Researcher: The binder covers a patch of loops and helices on a glutaredoxin domain-containing protein from Paenibacillus.

The target sequence is: MKIITVYTMPNCVYCTRIKEWLMENQIKYKEVGSNEIVDTDLIDTIQGFPFTIVKEENGDEHTVLGFNIDMLQKLI

The starting nanobody, numbered sequentially, is: QVQLQESGGGLVQAGGSLRLSCVASGRTISDYFMVWFRQAPGKERKFVAAISGSSTLYAESVKGRFTISRDNAKNTVHLQMNSLKPEDTAVYYCHSFDGSGGNSYWGKGTQVTVSS

The predicted pose of the binder on its target:
């Protein structure tokens, strides 16, 4: 089972839209707010919000920047 | 076409201050995530600070020293850099992130050099 984590910030329109899209498609996900990020290496790589990390059962990770439906559909 | 132009870089002694500006054209920045990155010689680009609406985020290495701000009337993002250290020496890039599709636009960068 894939683990899907969406990273968000407050007052972020596309953060709301990506969560709505995931719920509409019945995709389980975990949300982590920007104030909850404790991994400083992750912070060093942030390009903006939202972004989504899709972790496969085999440990492979994929990062989707923004509300990019084409990439999300490909990975989910 | 979105274009980003950074300015305000230069040579400064450690402990000094600089104020960077990034003027955007082609799009209104109030609708986008605006980010400063920096790249030291021989290293990868690293996140510095971001602003979206009234929300800000800083790299741990710059918290308390750098302040990101936005002037929507001038379509400009600023980075106020105080208490500068030699480790802050880098090319600083302005980055506009379009959360609707993950598109990124980069400026050409401005050099900041901090001497000890």
């Amino acid at each position: 089972m894939k683990i899907i984590t969406v990273y968000t910030m407050p007052n972020c329109v596309y953060c709301t839209r990506i969560k709505e899209w995931l719920m509409e498609n019945q995709i389980k996900y975990k949300e982590v707010g920007s104030n909850e990020i404790v991994d400083t290496d992750l912070i060093d790589t942030i390009q903006g919000f939202p972004f989504t990390i899709v972790k496969e059962e085999n440990g492979d990770e994929h990062t989707v920047l923004g509300f990019n439906i084409d990439m999300l559909q490909k990975l989910i | 076409q979105v274009q980003l132009q950074e300015s305000g870089g230069g040579l400064v002694q450690a402990g000094g201050s600089l104020r960077l500006s990034c003027v955007a054209s082609g799009r209104t920045i109030s609708d986008y995530f605006m980010v400063w990155f920096r790249q030291a010689p021989g290293k990868e680009r690293k996140f510095v600070a971001a602003i979206s609406g009234s929300s800000t985020l800083y790299a741990e290495s710059v918290k308390g020293r750098f302040t990101i701000s936005r002037d929507n009337a001038k379509n400009t993002v600023h980075l106020q850099m105080n208490s500068l250290k030699p480790e802050d020496t880098a090319v600083y890039y302005c980055h506009s992130f379009d959360g609707s599709g993950g598109n990124s636009y980069w400026g050409k960068g401005t050099q900041v050099t901090v001497s000890s």

Modeller: That patch includes the target's M9 and Y14, the stretch from I43 to F49, and L65 to F67. Structures and outcomes alike are computed here, not measured. Each trial mutates the template, meaning the best binder so far, and the residues contacted are always the target's.

Researcher: The first trial combines L57M, F97S and S100Y. In CDR2, L57 rests on F49. In CDR3, F97 covers Q47, G48, F49, L65 and G66, and S100 meets Y14. True or false: these mutations would favor binding.

Modeller: False; they are predicted to disfavor it. No reliable pose emerges. Losing the broad F97 ring is a plausible cause, but three residues change together.

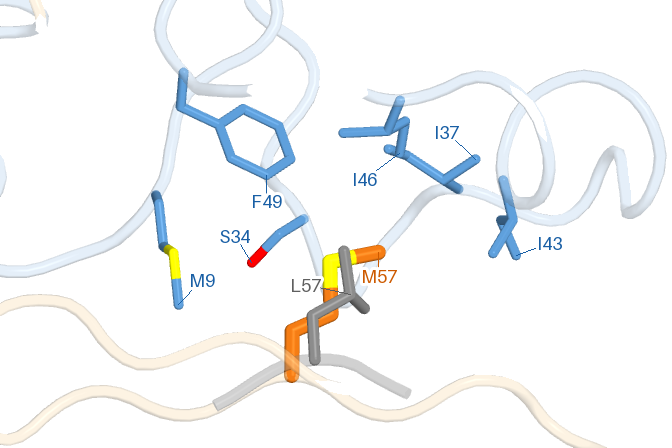
L57M near the target's I43, I46 and F49, with the old side chain gray, the new one orange and target residues blue. Each close-up shows one of several predicted models, with close polar atoms joined by dashes; the text counts only contacts that most of the models share.

Researcher: Would S52F, F97S and S100Y likely compromise the binder's hold? S52, in CDR2, only grazes N11.

Modeller: Yes, severely, in the prediction. The binder again has no dependable placement. Both trials share F97S and S100Y, so either could be responsible.

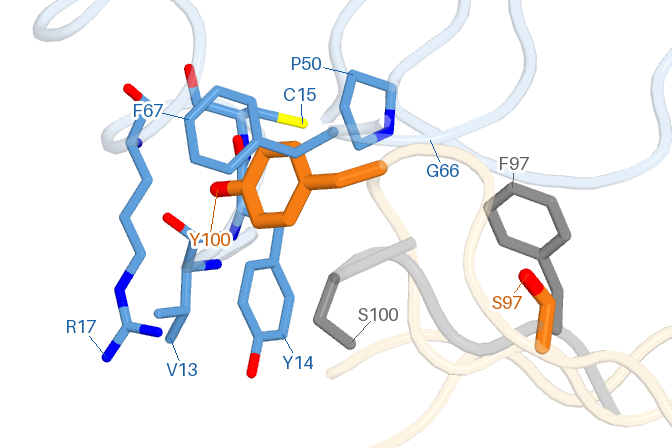
S100Y and F97S, overlaid on the template's pose, near the target's Y14, R17 and F67.

Researcher: Should I expect F33N, V35E and A59I to leave binding intact, or change it? In CDR1, F33 lies against M9, G48 and F49, and V35 brushes Q47. A59 brushes I43.

Modeller: Expect a large change for the worse, with no convincing pose. Polar groups may suit this largely nonpolar patch poorly, though no mutation is isolated.

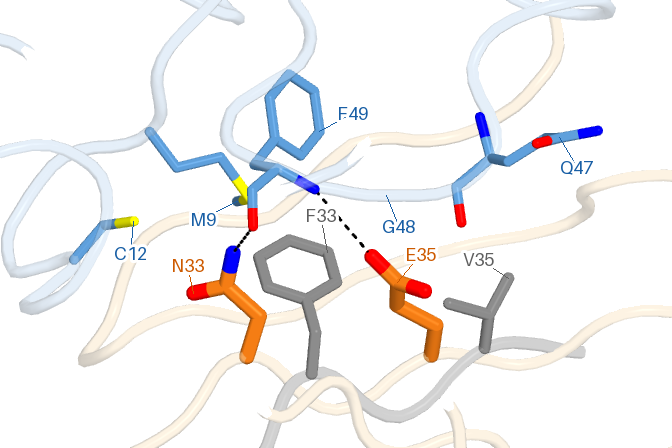
F33N and V35E near the target's M9, Q47, G48 and F49.

Researcher: Next come L57M, G99S and S100Y. L57 touches F49, G99 makes a backbone hydrogen bond with F67, and S100 touches Y14. True or false: they would favor binding.

Modeller: True, as predicted, and this becomes the template. M57 reaches I43 and I46 as well as F49. S99 keeps the F67 bond, touches Y14 and hydrogen-bonds to the F49 backbone. Y100 lies against Y14 and F67. Fuller nonpolar coverage probably helps, and suspicion for the earlier losses shifts toward F97S.

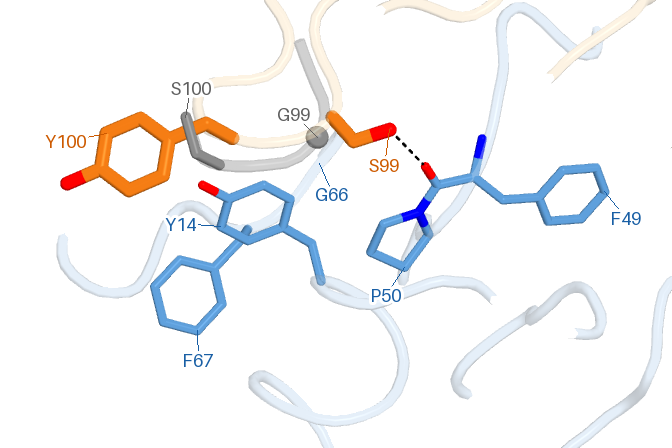
G99S and S100Y near the target's Y14, F49 and F67.

Researcher: Would G101T likely compromise the hold? G101, in CDR3, skims L65, F67 and N68.

Modeller: Unlikely; the predicted hold stays about the same, so the template keeps glycine. Threonine only skims L65 and N68, and a new hydrogen bond from the binder's S104 to Q47 brings no evident benefit.

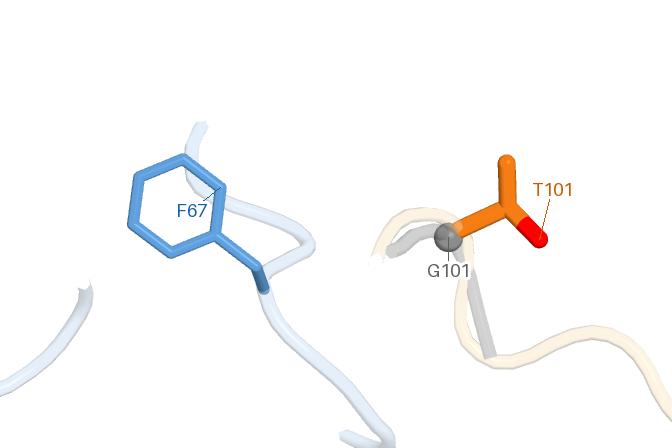
G101T beside the target's F67.

Researcher: Should I expect F97M, S99T and Y100G to leave binding intact? These positions cover Q47 to F49, L65 to F67, and Y14.

Modeller: No, predicted binding gets much worse, and the pose becomes uncertain. Removing two aromatic rings while adding a branch at 99 probably undoes the fit of CDR3.

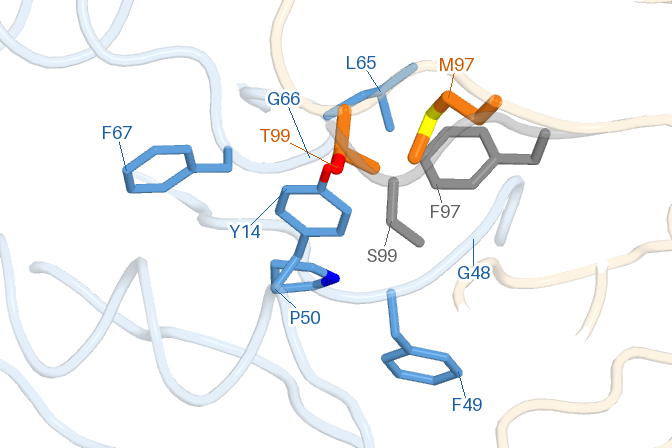
F97M and S99T near the target's Y14, F49, L65 and F67.

Researcher: True or false: S52F with S54R would favor binding. Neither CDR2 serine has a steady contact in this template.

Modeller: True in the prediction, and both are carried forward. F52 only brushes N11 and C12, while R54 finds no lasting partner, so the contacts explain little of the gain.

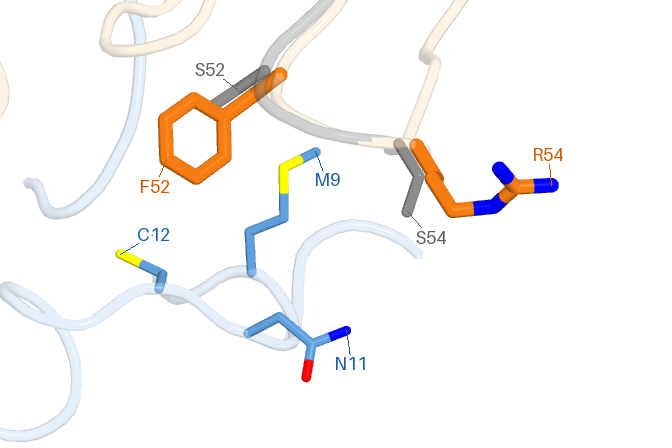
S52F and S54R near the target's M9, N11 and C12.

Researcher: Would F97S alone likely compromise the hold? The ring still spans Q47 to F49, L65 and G66.

Modeller: Yes, the predicted loss is large, and no reliable pose remains. This template apparently depends on the ring, whose surface serine cannot replace.

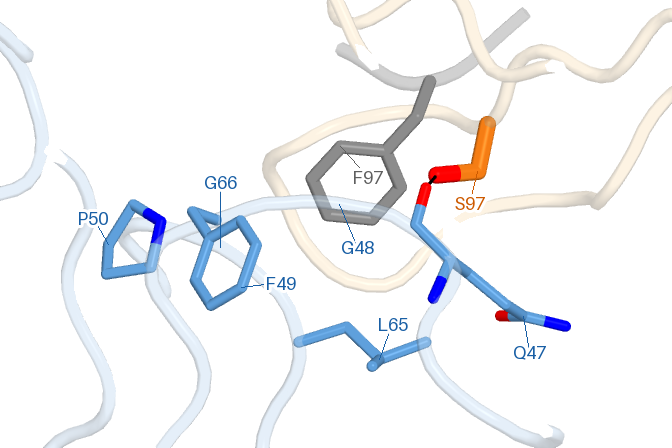
F97S near the target's Q47, G48, F49, L65 and G66.

Researcher: Should I expect Y32D, F97S and S99G together to leave binding intact, or change it? Y32, in CDR1, has no steady contact. F97 sits as before, and S99 engages Y14, F49 and F67.

Modeller: Expect a change for the better, giving a new template. S97 hydrogen-bonds to the Q47 backbone, G99 keeps the F67 bond, and D32 has no steady partner. The binder's V35 now packs against Q47 while its F37 lets go, and its K46 forms a salt bridge with D44. The binder may be seated slightly differently. Restoring glycine cannot be the whole explanation, since the first two trials also paired S97 with G99.

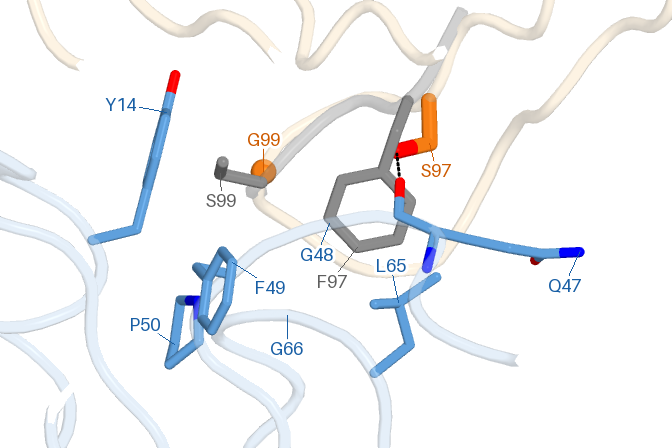
F97S and S99G near the target's Y14, Q47, F49 and G66.

Researcher: True or false: F33I, S55A and G99L would favor binding. F33 contacts M9, G48 and F49. S55, in CDR2, touches M9 and hydrogen-bonds to the P10 backbone. G99 pairs with F67.

Modeller: False; they are predicted to disfavor it strongly, leaving no credible pose. The lost ring, the lost hydroxyl or crowding at 99 could each contribute.

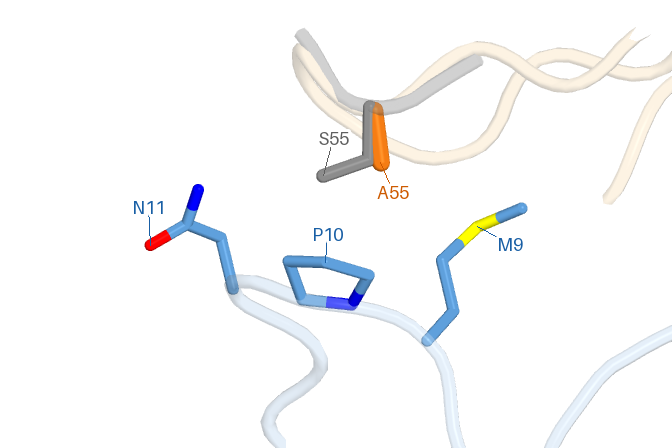
S55A, overlaid on the template's pose, near the target's M9, P10 and N11.

Researcher: Would S104A likely compromise the hold? This CDR3 serine has no steady contact.

Modeller: Unlikely; the modelled hold is about the same, and the template stands. Alanine has no steady contact either, so the hydroxyl seems dispensable.

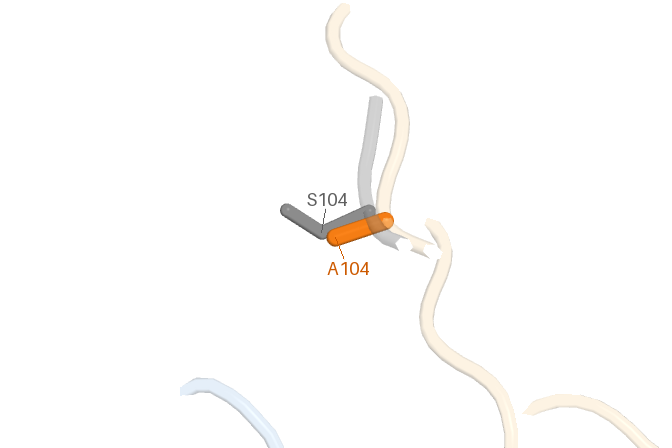
S104A, with no target residue close enough to be drawn.

Researcher: Should I expect H95S and G99I to leave binding intact? H95, in CDR3, rests on Q47, and G99 bonds to the F67 backbone.

Modeller: No, expect a large change for the worse, without a settled pose. Isoleucine may crowd the backbone pairing, though losing the histidine contact could matter too.

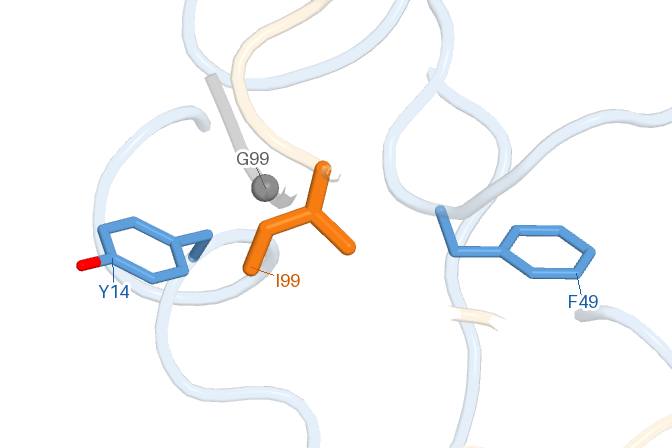
G99I near the target's Y14 and F49.

Researcher: True or false: F33I, F52L and Y100K would favor binding. F33 covers M9, G48 and F49, and F52 now packs against C12 and Y14. Y100 touches Y14 and F67 and hydrogen-bonds to R17.

Modeller: False; predicted binding is far weaker, with no trustworthy pose. Three rings disappear at once, and lysine may also be repelled by the target's R17.

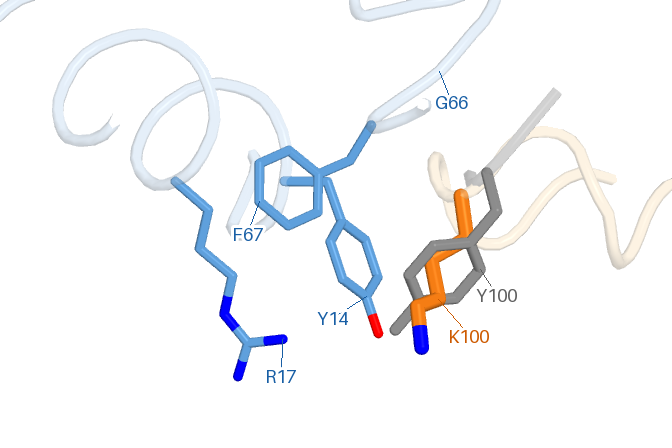
Y100K near the target's Y14, R17 and F67.

Researcher: Would F33L alone, at that contact with M9, G48 and F49, likely compromise the hold?

Modeller: Yes, badly, according to the prediction, and the pose becomes unreliable. Leucine is still hydrophobic, so the site probably needs a flat ring, which can lie close against the target's G48. That fits the asparagine and isoleucine variants too.

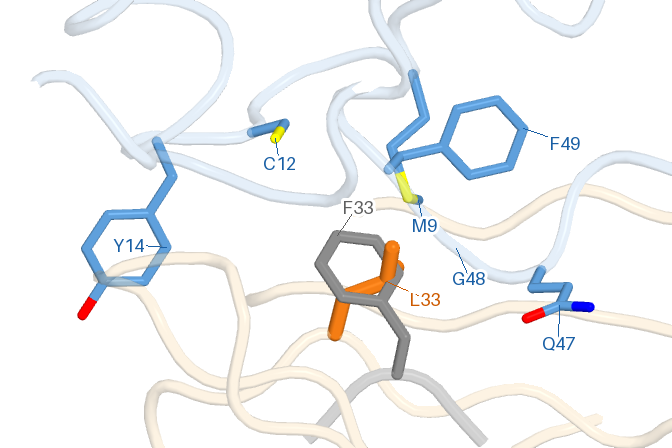
F33L near the target's M9, G48 and F49.

Researcher: Should I expect G101M to leave binding intact, or change it? G101 skims L65, G66 and N68.

Modeller: Expect it to become much worse. Methionine only grazes L65, F67 and N68. The binder's F52 shifts from Y14 to M9, V35 loses Q47 and S55 loses M9, although Y100 gains a backbone bond with F67. Threonine was tolerated in an earlier template, but this longer chain may disturb the seating.

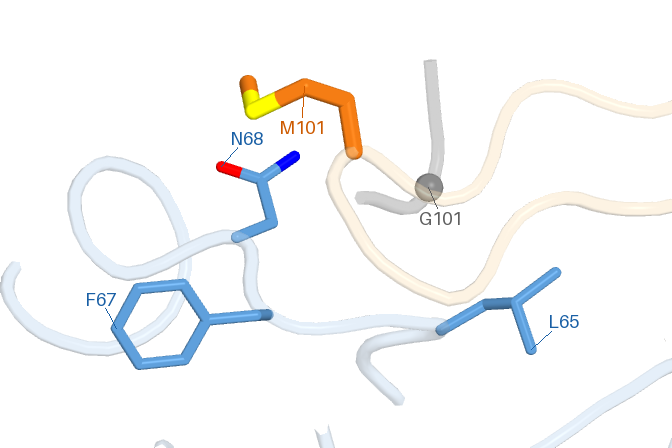
G101M near the target's L65, F67 and N68.

Researcher: True or false: G102Q would favor binding. This CDR3 glycine has no steady contact.

Modeller: True, by prediction, and it joins the template. Glutamine just brushes N68, which hardly explains the gain. Replacing a flexible glycine might steady the loop.

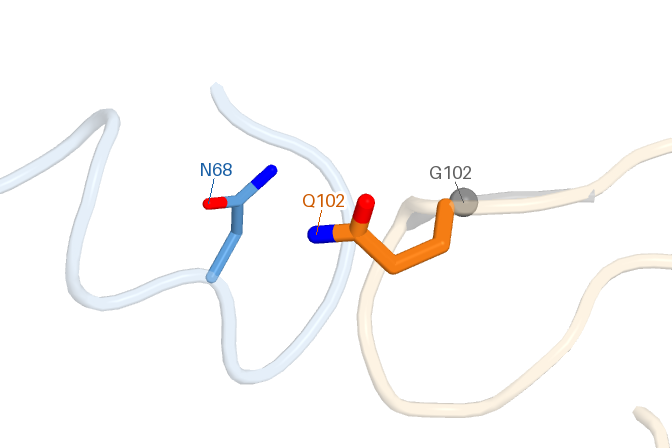
G102Q beside the target's N68.

Researcher: Would M57Y likely compromise the hold? M57 nestles among I43, I46 and F49.

Modeller: Yes, the predicted loss is large, and no clear pose remains. A rigid ring with a hydroxyl probably fits poorly where leucine and methionine are accommodated.

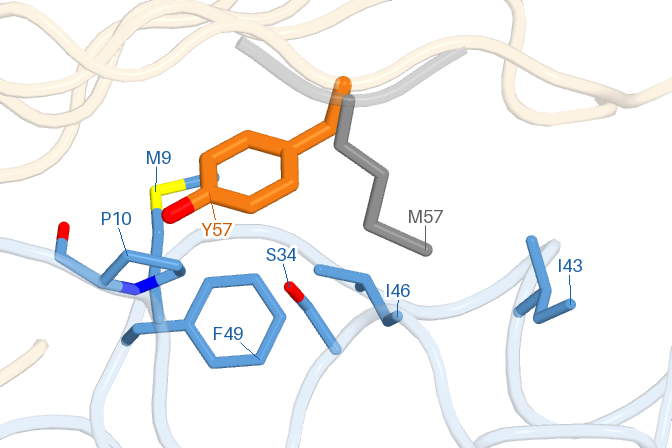
M57Y, overlaid on the template's pose, near the target's I43, I46 and F49.

Researcher: Should I expect F52Y and G101S to leave binding intact? F52 contacts C12 and Y14, and G101 skims L65, G66 and N68.

Modeller: No, predicted binding is much worse. Y52 keeps C12 but loses Y14, S101 has no steady contact, and the binder's Y100 loses its bond to R17. New contacts from F33 to M9 and F37 to Q47 apparently do not compensate. Either mutation might loosen the fit around Y14.

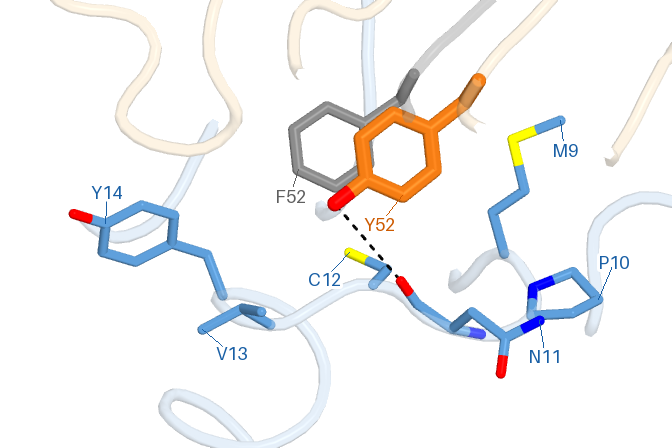
F52Y near the target's M9, C12 and Y14.

Researcher: True or false: S55E and M57F would favor binding. S55 engages M9 and the P10 backbone, and M57 contacts I43, I46 and F49.

Modeller: False; they are predicted to disfavor it greatly, with no dependable pose. A ring at 57 may again fit poorly, and glutamate cannot normally donate the hydrogen bond that serine offers.

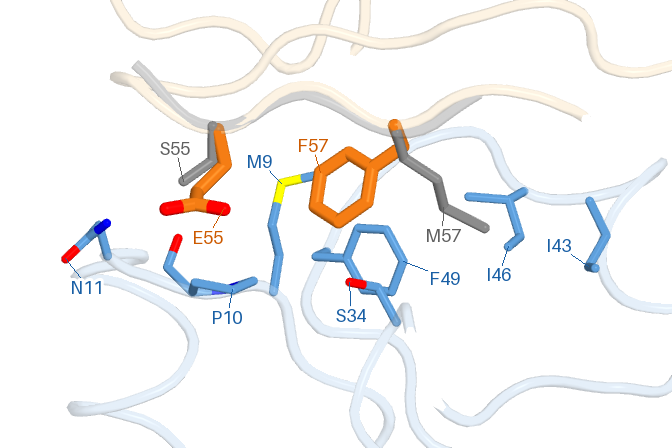
M57F and S55E, overlaid on the template's pose, near the target's M9, P10, I43 and F49.

Researcher: Which design is best overall?

Modeller: The template carrying Y32D, S52F, S54R, L57M, F97S, S100Y and G102Q, with glycine restored at 99. Its interface is confidently modelled, and it is predicted to bind far better than the start.

Its sequence is: QVQLQESGGGLVQAGGSLRLSCVASGRTISDDFMVWFRQAPGKERKFVAAIFGRSTMYAESVKGRFTISRDNAKNTVHLQMNSLKPEDTAVYYCHSSDGYGQNSYWGKGTQVTVSS

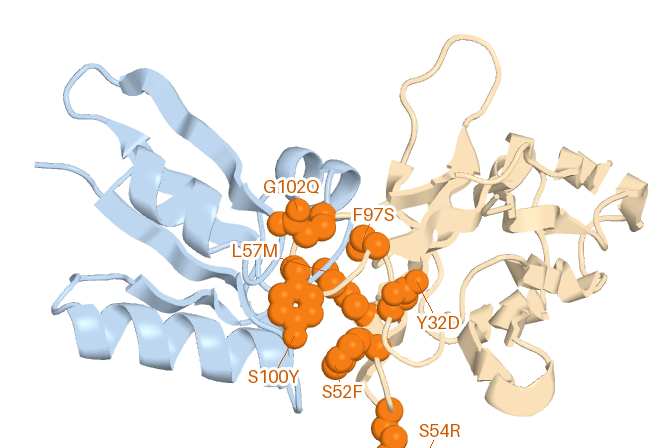
The whole final complex, with the target pale blue, the binder pale orange and side chains that differ from the start as orange spheres.

Researcher: What does this target want from a binder?

Modeller: The predictions favor phenylalanine at 33 against the target's G48 and F49, and a flexible nonpolar chain at 57 among I43, I46 and F49. They favor the binder's F52 and Y100 around the target's Y14, with the tyrosine also reaching F67 and R17, although neither is tested alone. A small residue at 99 pairs with the F67 backbone, and serine at 55 bonds to the P10 backbone.

The binder's V35 and H95 rest on Q47, while framework residues K46 and F47 hold the target's D44. Position 97 depends on context: phenylalanine suits the earlier templates, and serine succeeds only with accompanying mutations. Q102 is favored despite little contact.

The predictions argue against losing the ring at 33, adding one at 57, or placing a long chain at 101. Less firmly, since those mutations come in groups, they disfavor branched residues at 99 and lysine at 100, beside the target's R17.